# Minibinder design against OHCU decarboxylase

The target is 2-oxo-4-hydroxy-4-carboxy-5-ureidoimidazoline (OHCU) decarboxylase from Alkalicoccobacillus, possibly a single domain of the protein.

Target sequence: MTKLTLTHVNQCSDEVFIEQLGAIYEHSSWVAKQVKNHRPFSSVTDLHLTMREAVGEAADQDKLHLLCAHPNLGEKIQMTDSSKQEQSQAGLTQLTAEEYEQFSTLNKQYMDRFKFPFIIAVKGKQKDEIYEQMNNRIHNSKDVEFHTALKEVDQIALLRLLDLIEEHEKS

Starting binder, 77 residues: QEYSIAEAVQAWRIAMILLEENGMSEEEMEGLYSTSLEFWEDDEITPEEFYEKIVEMLEEAGNEELLEEFKEIFEEL

The site combines helices and loops. The binder's first helix runs past target H27, C68, A69, E75 and M111, while its second faces target Q61, L64, H65 and K115.

All structures and outcomes here are computational predictions, and none has been measured in an experiment. Each trial mutates the template, the best binder so far, and is compared with it.

## Trial 1: Y33I/A61L

Binder Y33 packs against and hydrogen-bonds to target Q61 and H65, while binder A61 has no steady target contact. The pair is expected to make little difference. I33 keeps the packing without the hydrogen bonds, suggesting that they are dispensable, and binder L61 finds no partner.

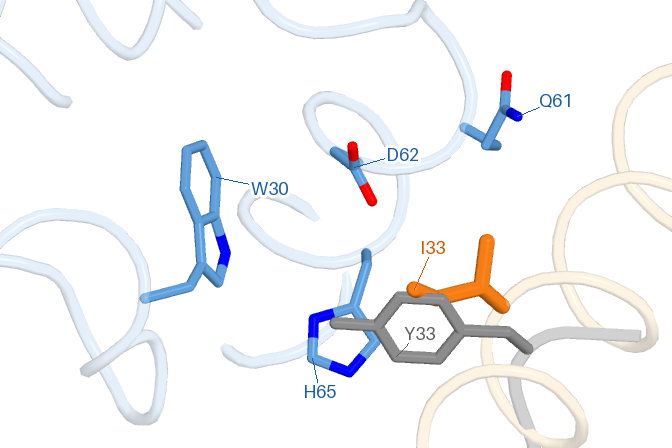
Y33I near target Q61 and H65, with the old side chain gray, the new one orange and target residues blue. Here and below, any dashes link polar atoms that lie close in one sampled model; only those that persist from model to model count as bonds in the text.

## Trial 2: I5D/M16F

Binder I5 rests on target D112 and K115, and binder M16 on target H27, H65 and A69. Predicted binding stays about level. D5 touches only D112, with a backbone hydrogen bond, and F16 only A69. New contacts elsewhere may offset the lost packing.

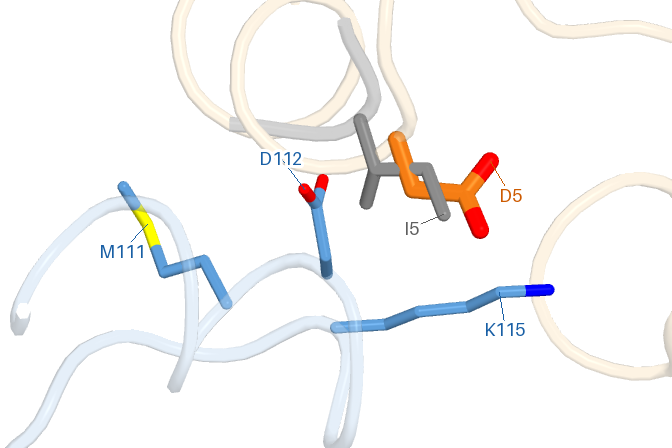
I5D beside target M111, D112 and K115.

## Trial 3: I5V

This mutation shortens binder I5, which packs on target D112 and K115. No appreciable effect is expected. Valine keeps both contacts and adds target M111, so the smaller branched side chain seems sufficient.

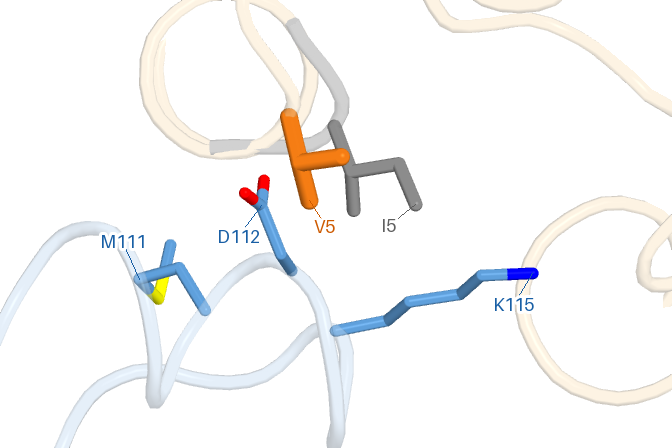
I5V with target M111, D112 and K115.

## Trial 4: Y33N/W40D

Binder Y33 lies on target Q61 and H65, and binder W40 on target L64 and K115. Replacing both is expected to hurt badly. The variant has no reliably modeled binding position. Losing two aromatic surfaces and placing a charge near L64 could explain this, but the mutations cannot be separated.

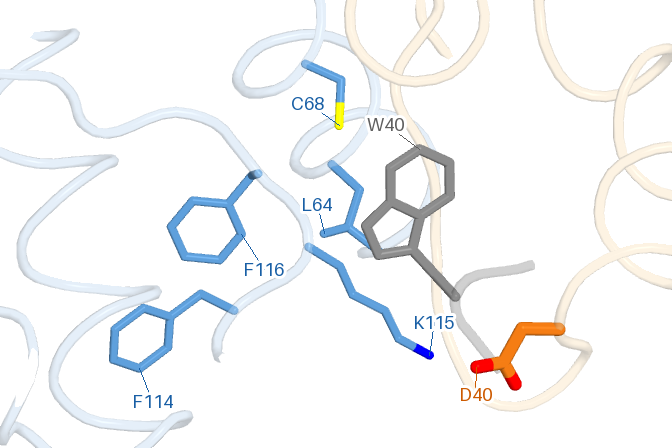
W40D near target L64 and K115, with the variant overlaid on the earlier design's pose.

## Trial 5: W40I

Here binder W40, which covers target L64 and K115, changes alone. Isoleucine is expected to hurt. It touches the same residues, and binder R13 even gains a salt bridge to target E75. The likely cost is size, since isoleucine buries less surface than tryptophan.

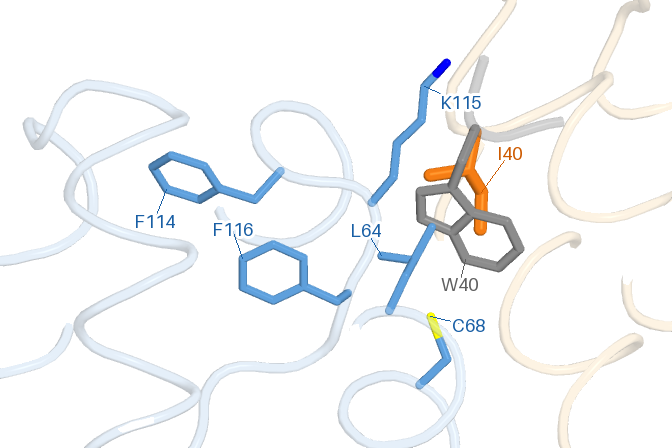
W40I among target L64, F114 and K115.

## Trial 6: R13K/F39W

Binder R13 hydrogen-bonds to the backbone of target A69, H70 and Q78 and also packs on P71. Binder F39 lies against target K115, with a backbone hydrogen bond. Together, the mutations are expected to hurt severely. The model finds no dependable placement for the binder. Lysine offers fewer hydrogen-bond donors and tryptophan needs more room, so either could be responsible.

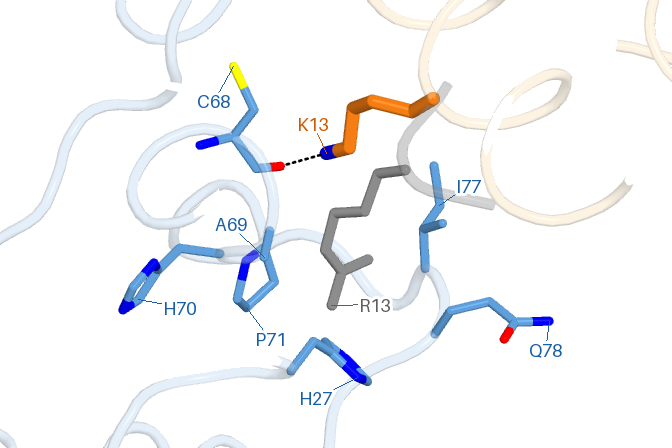
R13K near target A69, H70, P71 and Q78.

## Trial 7: Y33T/W40D

Threonine replaces binder Y33 at target Q61 and H65, and aspartate replaces binder W40 at target L64 and K115. This is expected to hurt a great deal. As in trial 4, the binding position becomes uncertain. The shared W40D is a natural suspect, though it is never tried alone.

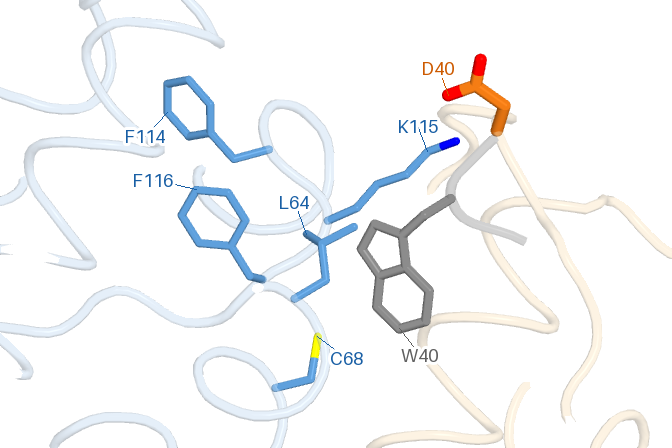
W40D by target L64 and K115, with the variant superimposed on the earlier design's pose.

## Trial 8: R13T

Binder R13 reaches along target A69, H70 and P71 and over to Q78. With threonine, expected binding is roughly unchanged. The binder shifts: T13 touches only target A69, and binder M16 leaves target H27 and A69. These contacts do not explain the tolerance, and the template stays.

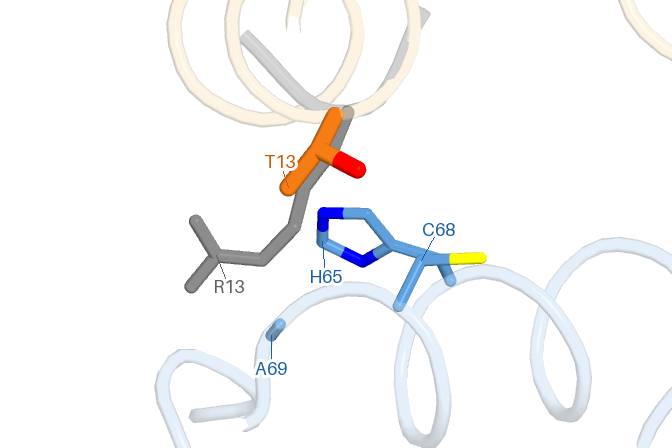
R13T near target H65, C68 and A69, with the old binder overlaid on the new pose.

## Trial 9: E20Q

Binder E20 hydrogen-bonds to target H27. Swapping acid for amide is expected to be neutral. Q20 bonds to that histidine's backbone, so the charge appears unnecessary.

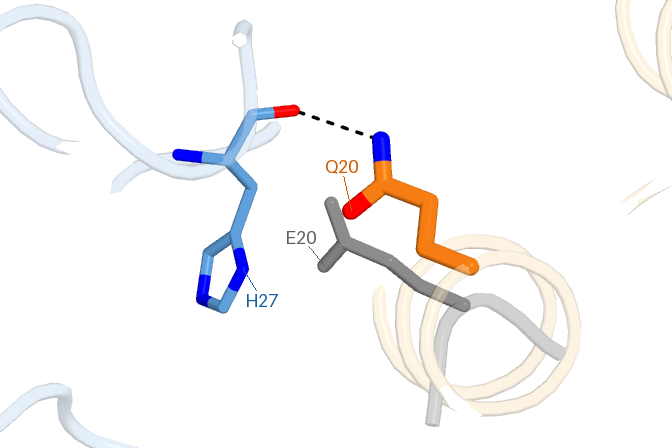
E20Q next to target H27.

## Trial 10: S34V

Binder S34 only grazes target Q61. Valine is expected neither to help nor to hurt. It makes no lasting contact, consistent with a peripheral position.

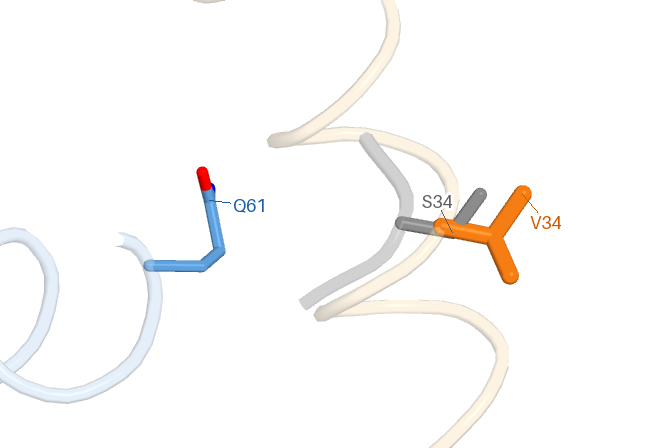
S34V near target Q61.

## Trial 11: L77I

The binder's last residue, L77, leans on target I77. The mutation leaves predicted binding much as it was. The new isoleucine loses that contact, which probably contributes little.

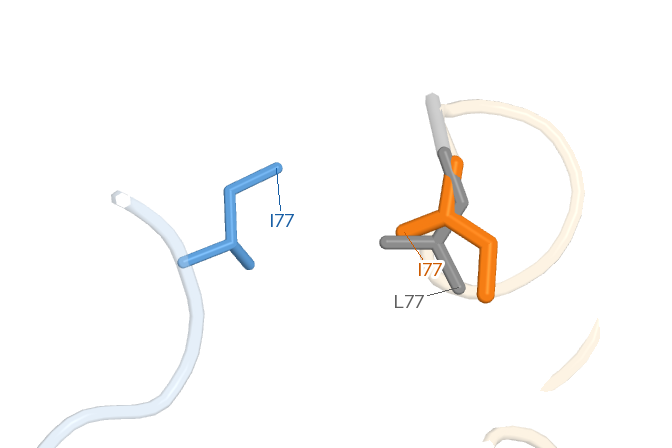
Binder L77I beside target I77.

## Trial 12: Y33Q/D43Y

Binder Y33 contacts target Q61 and H65, while binder D43, in a loop, just brushes target K115. The combination is expected to hurt. Q33 retains only H65, and Y43 packs on K115. Reduced packing at 33 or the loss of an acid near the lysine may be the cause. None of the mutations so far is carried forward.

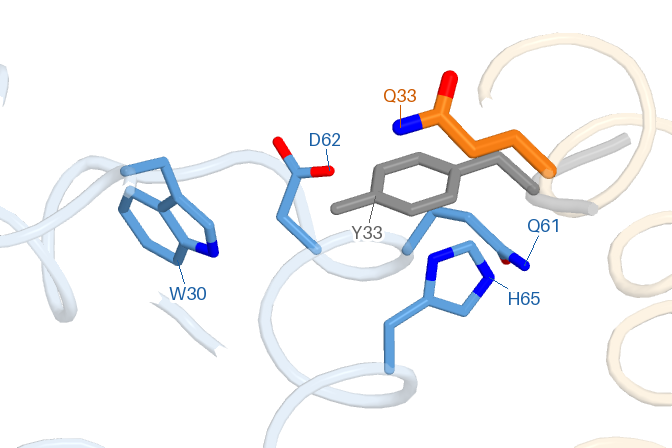
Y33Q with target Q61, D62 and H65.

## Trial 13: Q10D

Binder Q10 hydrogen-bonds to target E75. Aspartate is expected to help greatly, and this variant becomes the template. D10 sits close to the like-charged E75, which is normally unfavorable, but binder R13 now forms a salt bridge with E75 while giving up its hydrogen bond to target A69 and its packing on H70. The shorter residue may make room for that bridge. However, the bridge also appears in trial 5, so the contacts explain the gain only partly.

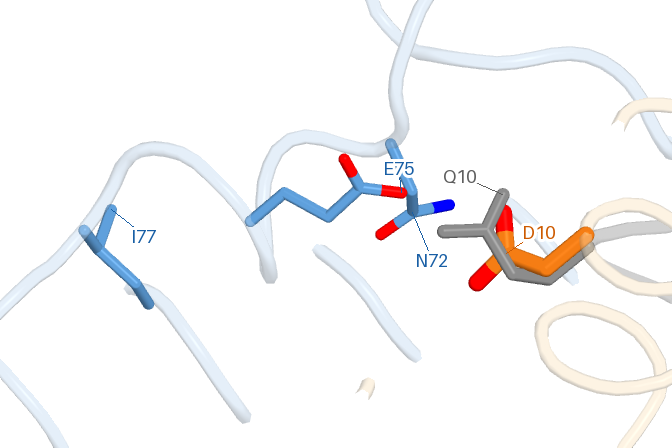
Q10D near target N72, E75 and I77.

## Trial 14: I5V/D10S

Binder I5 packs on target D112 and K115, and binder D10 faces the negative charge of target E75. The pair is expected to help, and both mutations enter the template. V5 adds target M111, S10 hydrogen-bonds to target N72 and E75, and binder R13 regains its lost contacts with target A69 and H70. Trading repulsion for hydrogen bonds is the likelier source, since I5V was neutral in trial 3, although on an earlier template.

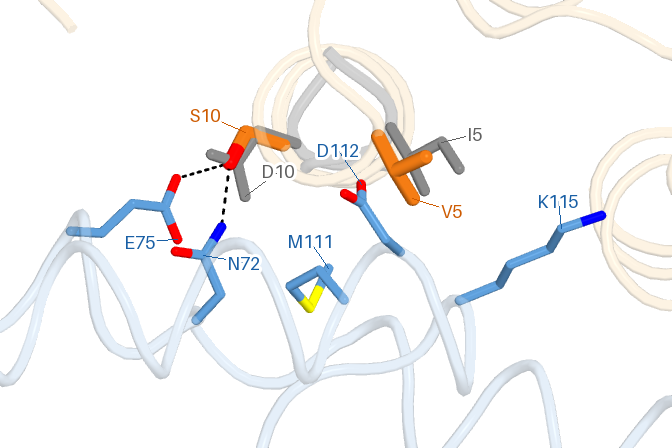
I5V/D10S with target N72, E75, M111, D112 and K115.

## Trial 15: S36L

Binder S36 makes only slight contact with target L64. Leucine is expected to help and is carried forward. It packs on target L64 and C68, and binder W40 gains a hydrogen bond to the backbone of target F114. The larger side chain probably fills a nonpolar gap that serine leaves open.

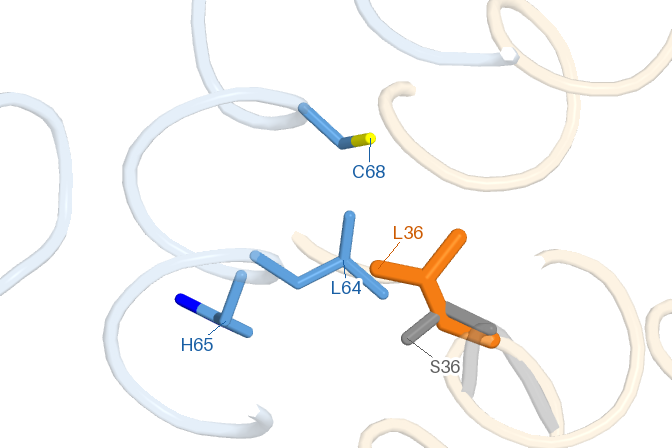
S36L against target L64, H65 and C68.

## Trial 16: Y33I

In the current template, binder Y33 packs on target Q61, D62 and H65. Little change is expected from isoleucine, and the template keeps tyrosine. I33 holds Q61 and H65, while binder L37 picks up Q61. As in trial 1, nonpolar packing seems to be enough.

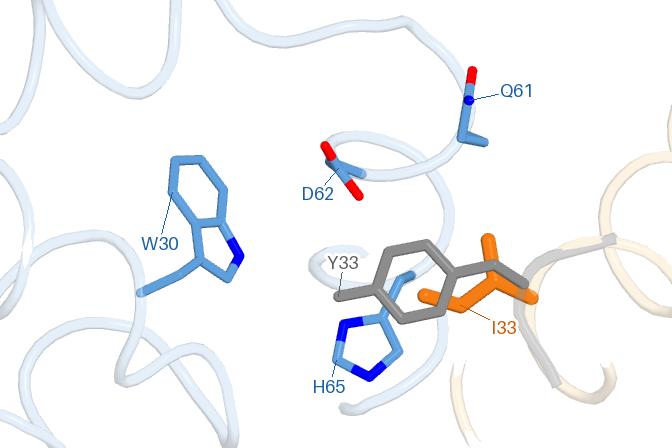
Y33I beside target Q61, D62 and H65.

## Trial 17: L37F

Binder L37 lightly touches target Q61 and L64. Phenylalanine brings no expected advantage or penalty and is not retained. It packs on both residues and on target D60, but this partly polar edge may offer little reward for a ring.

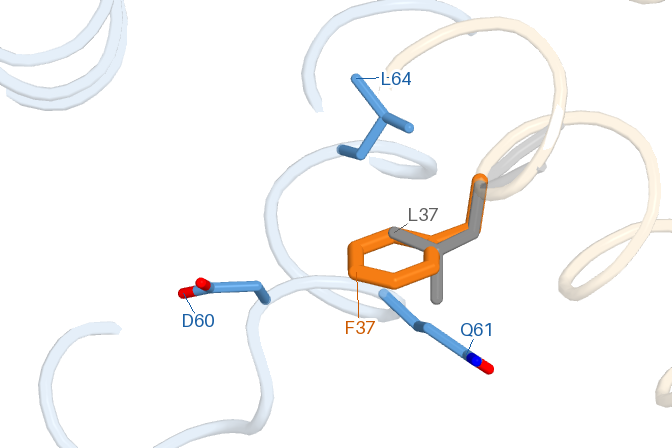
L37F near target D60, Q61 and L64.

## Trial 18: R13L

Binder R13 now packs on target A69, H70 and P71, hydrogen-bonds to the A69 backbone and forms a salt bridge with target E75. Leucine is expected to hurt substantially. L13 keeps only the A69 packing, and the lost polar bonds are a plausible cause. Threonine may have been tolerated in trial 8 because that template lacked the bridge, or because the binder shifted.

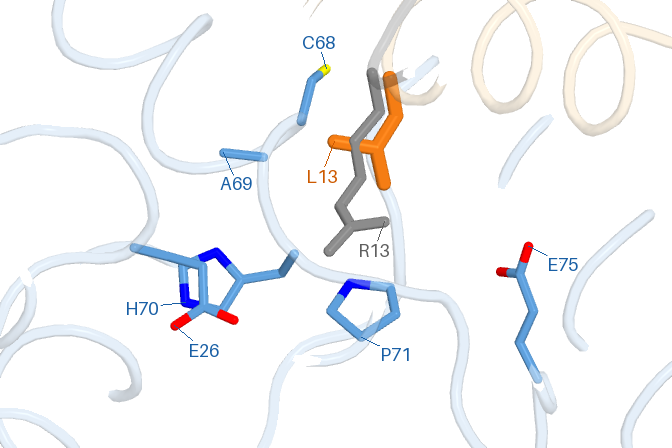
R13L among target A69, H70, P71 and E75.

## The resulting design

The best design comes from trial 15 and carries I5V/Q10S/S36L relative to the start. Its interface is confidently modeled, and it is predicted to bind far better than the starting binder.

Final sequence: QEYSVAEAVSAWRIAMILLEENGMSEEEMEGLYSTLLEFWEDDEITPEEFYEKIVEMLEEAGNEELLEEFKEIFEEL

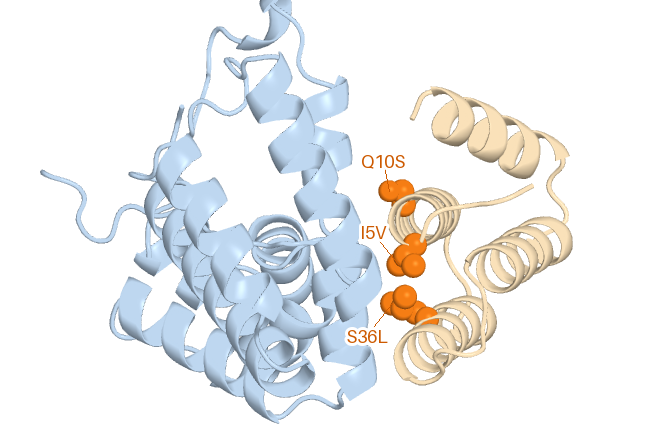
The whole final complex, with the target pale blue, the binder pale orange and side chains that differ from the start as orange spheres.

## What the target wants

On the binder's first helix, the predictions favor a small, uncharged hydrogen-bonding residue at 10, facing target N72 and E75, and arginine at 13, spanning target A69 to E75. Binder V9, W12 and M16 supply packing around target H65, C68 and A69, though none is varied alone. Binder position 5 accepts valine or isoleucine, and 20 accepts glutamate or glutamine.

On the second helix, they favor leucine at 36 against target L64 and C68, tryptophan at 40 against target L64 and F146, and tyrosine or isoleucine at 33. In the final model, binder F39 rests on target K115, and binder D43 forms salt bridges with target K115 and K142. The mutations tried at binder positions 34, 37 and 77 matter little.

The predictions argue against shrinking binder W40 or replacing R13 with leucine once its salt bridge is present. Polar replacements at binder position 33, along with R13K, F39W and D43Y, also warrant caution, although they are tried only in pairs and their individual effects are unknown.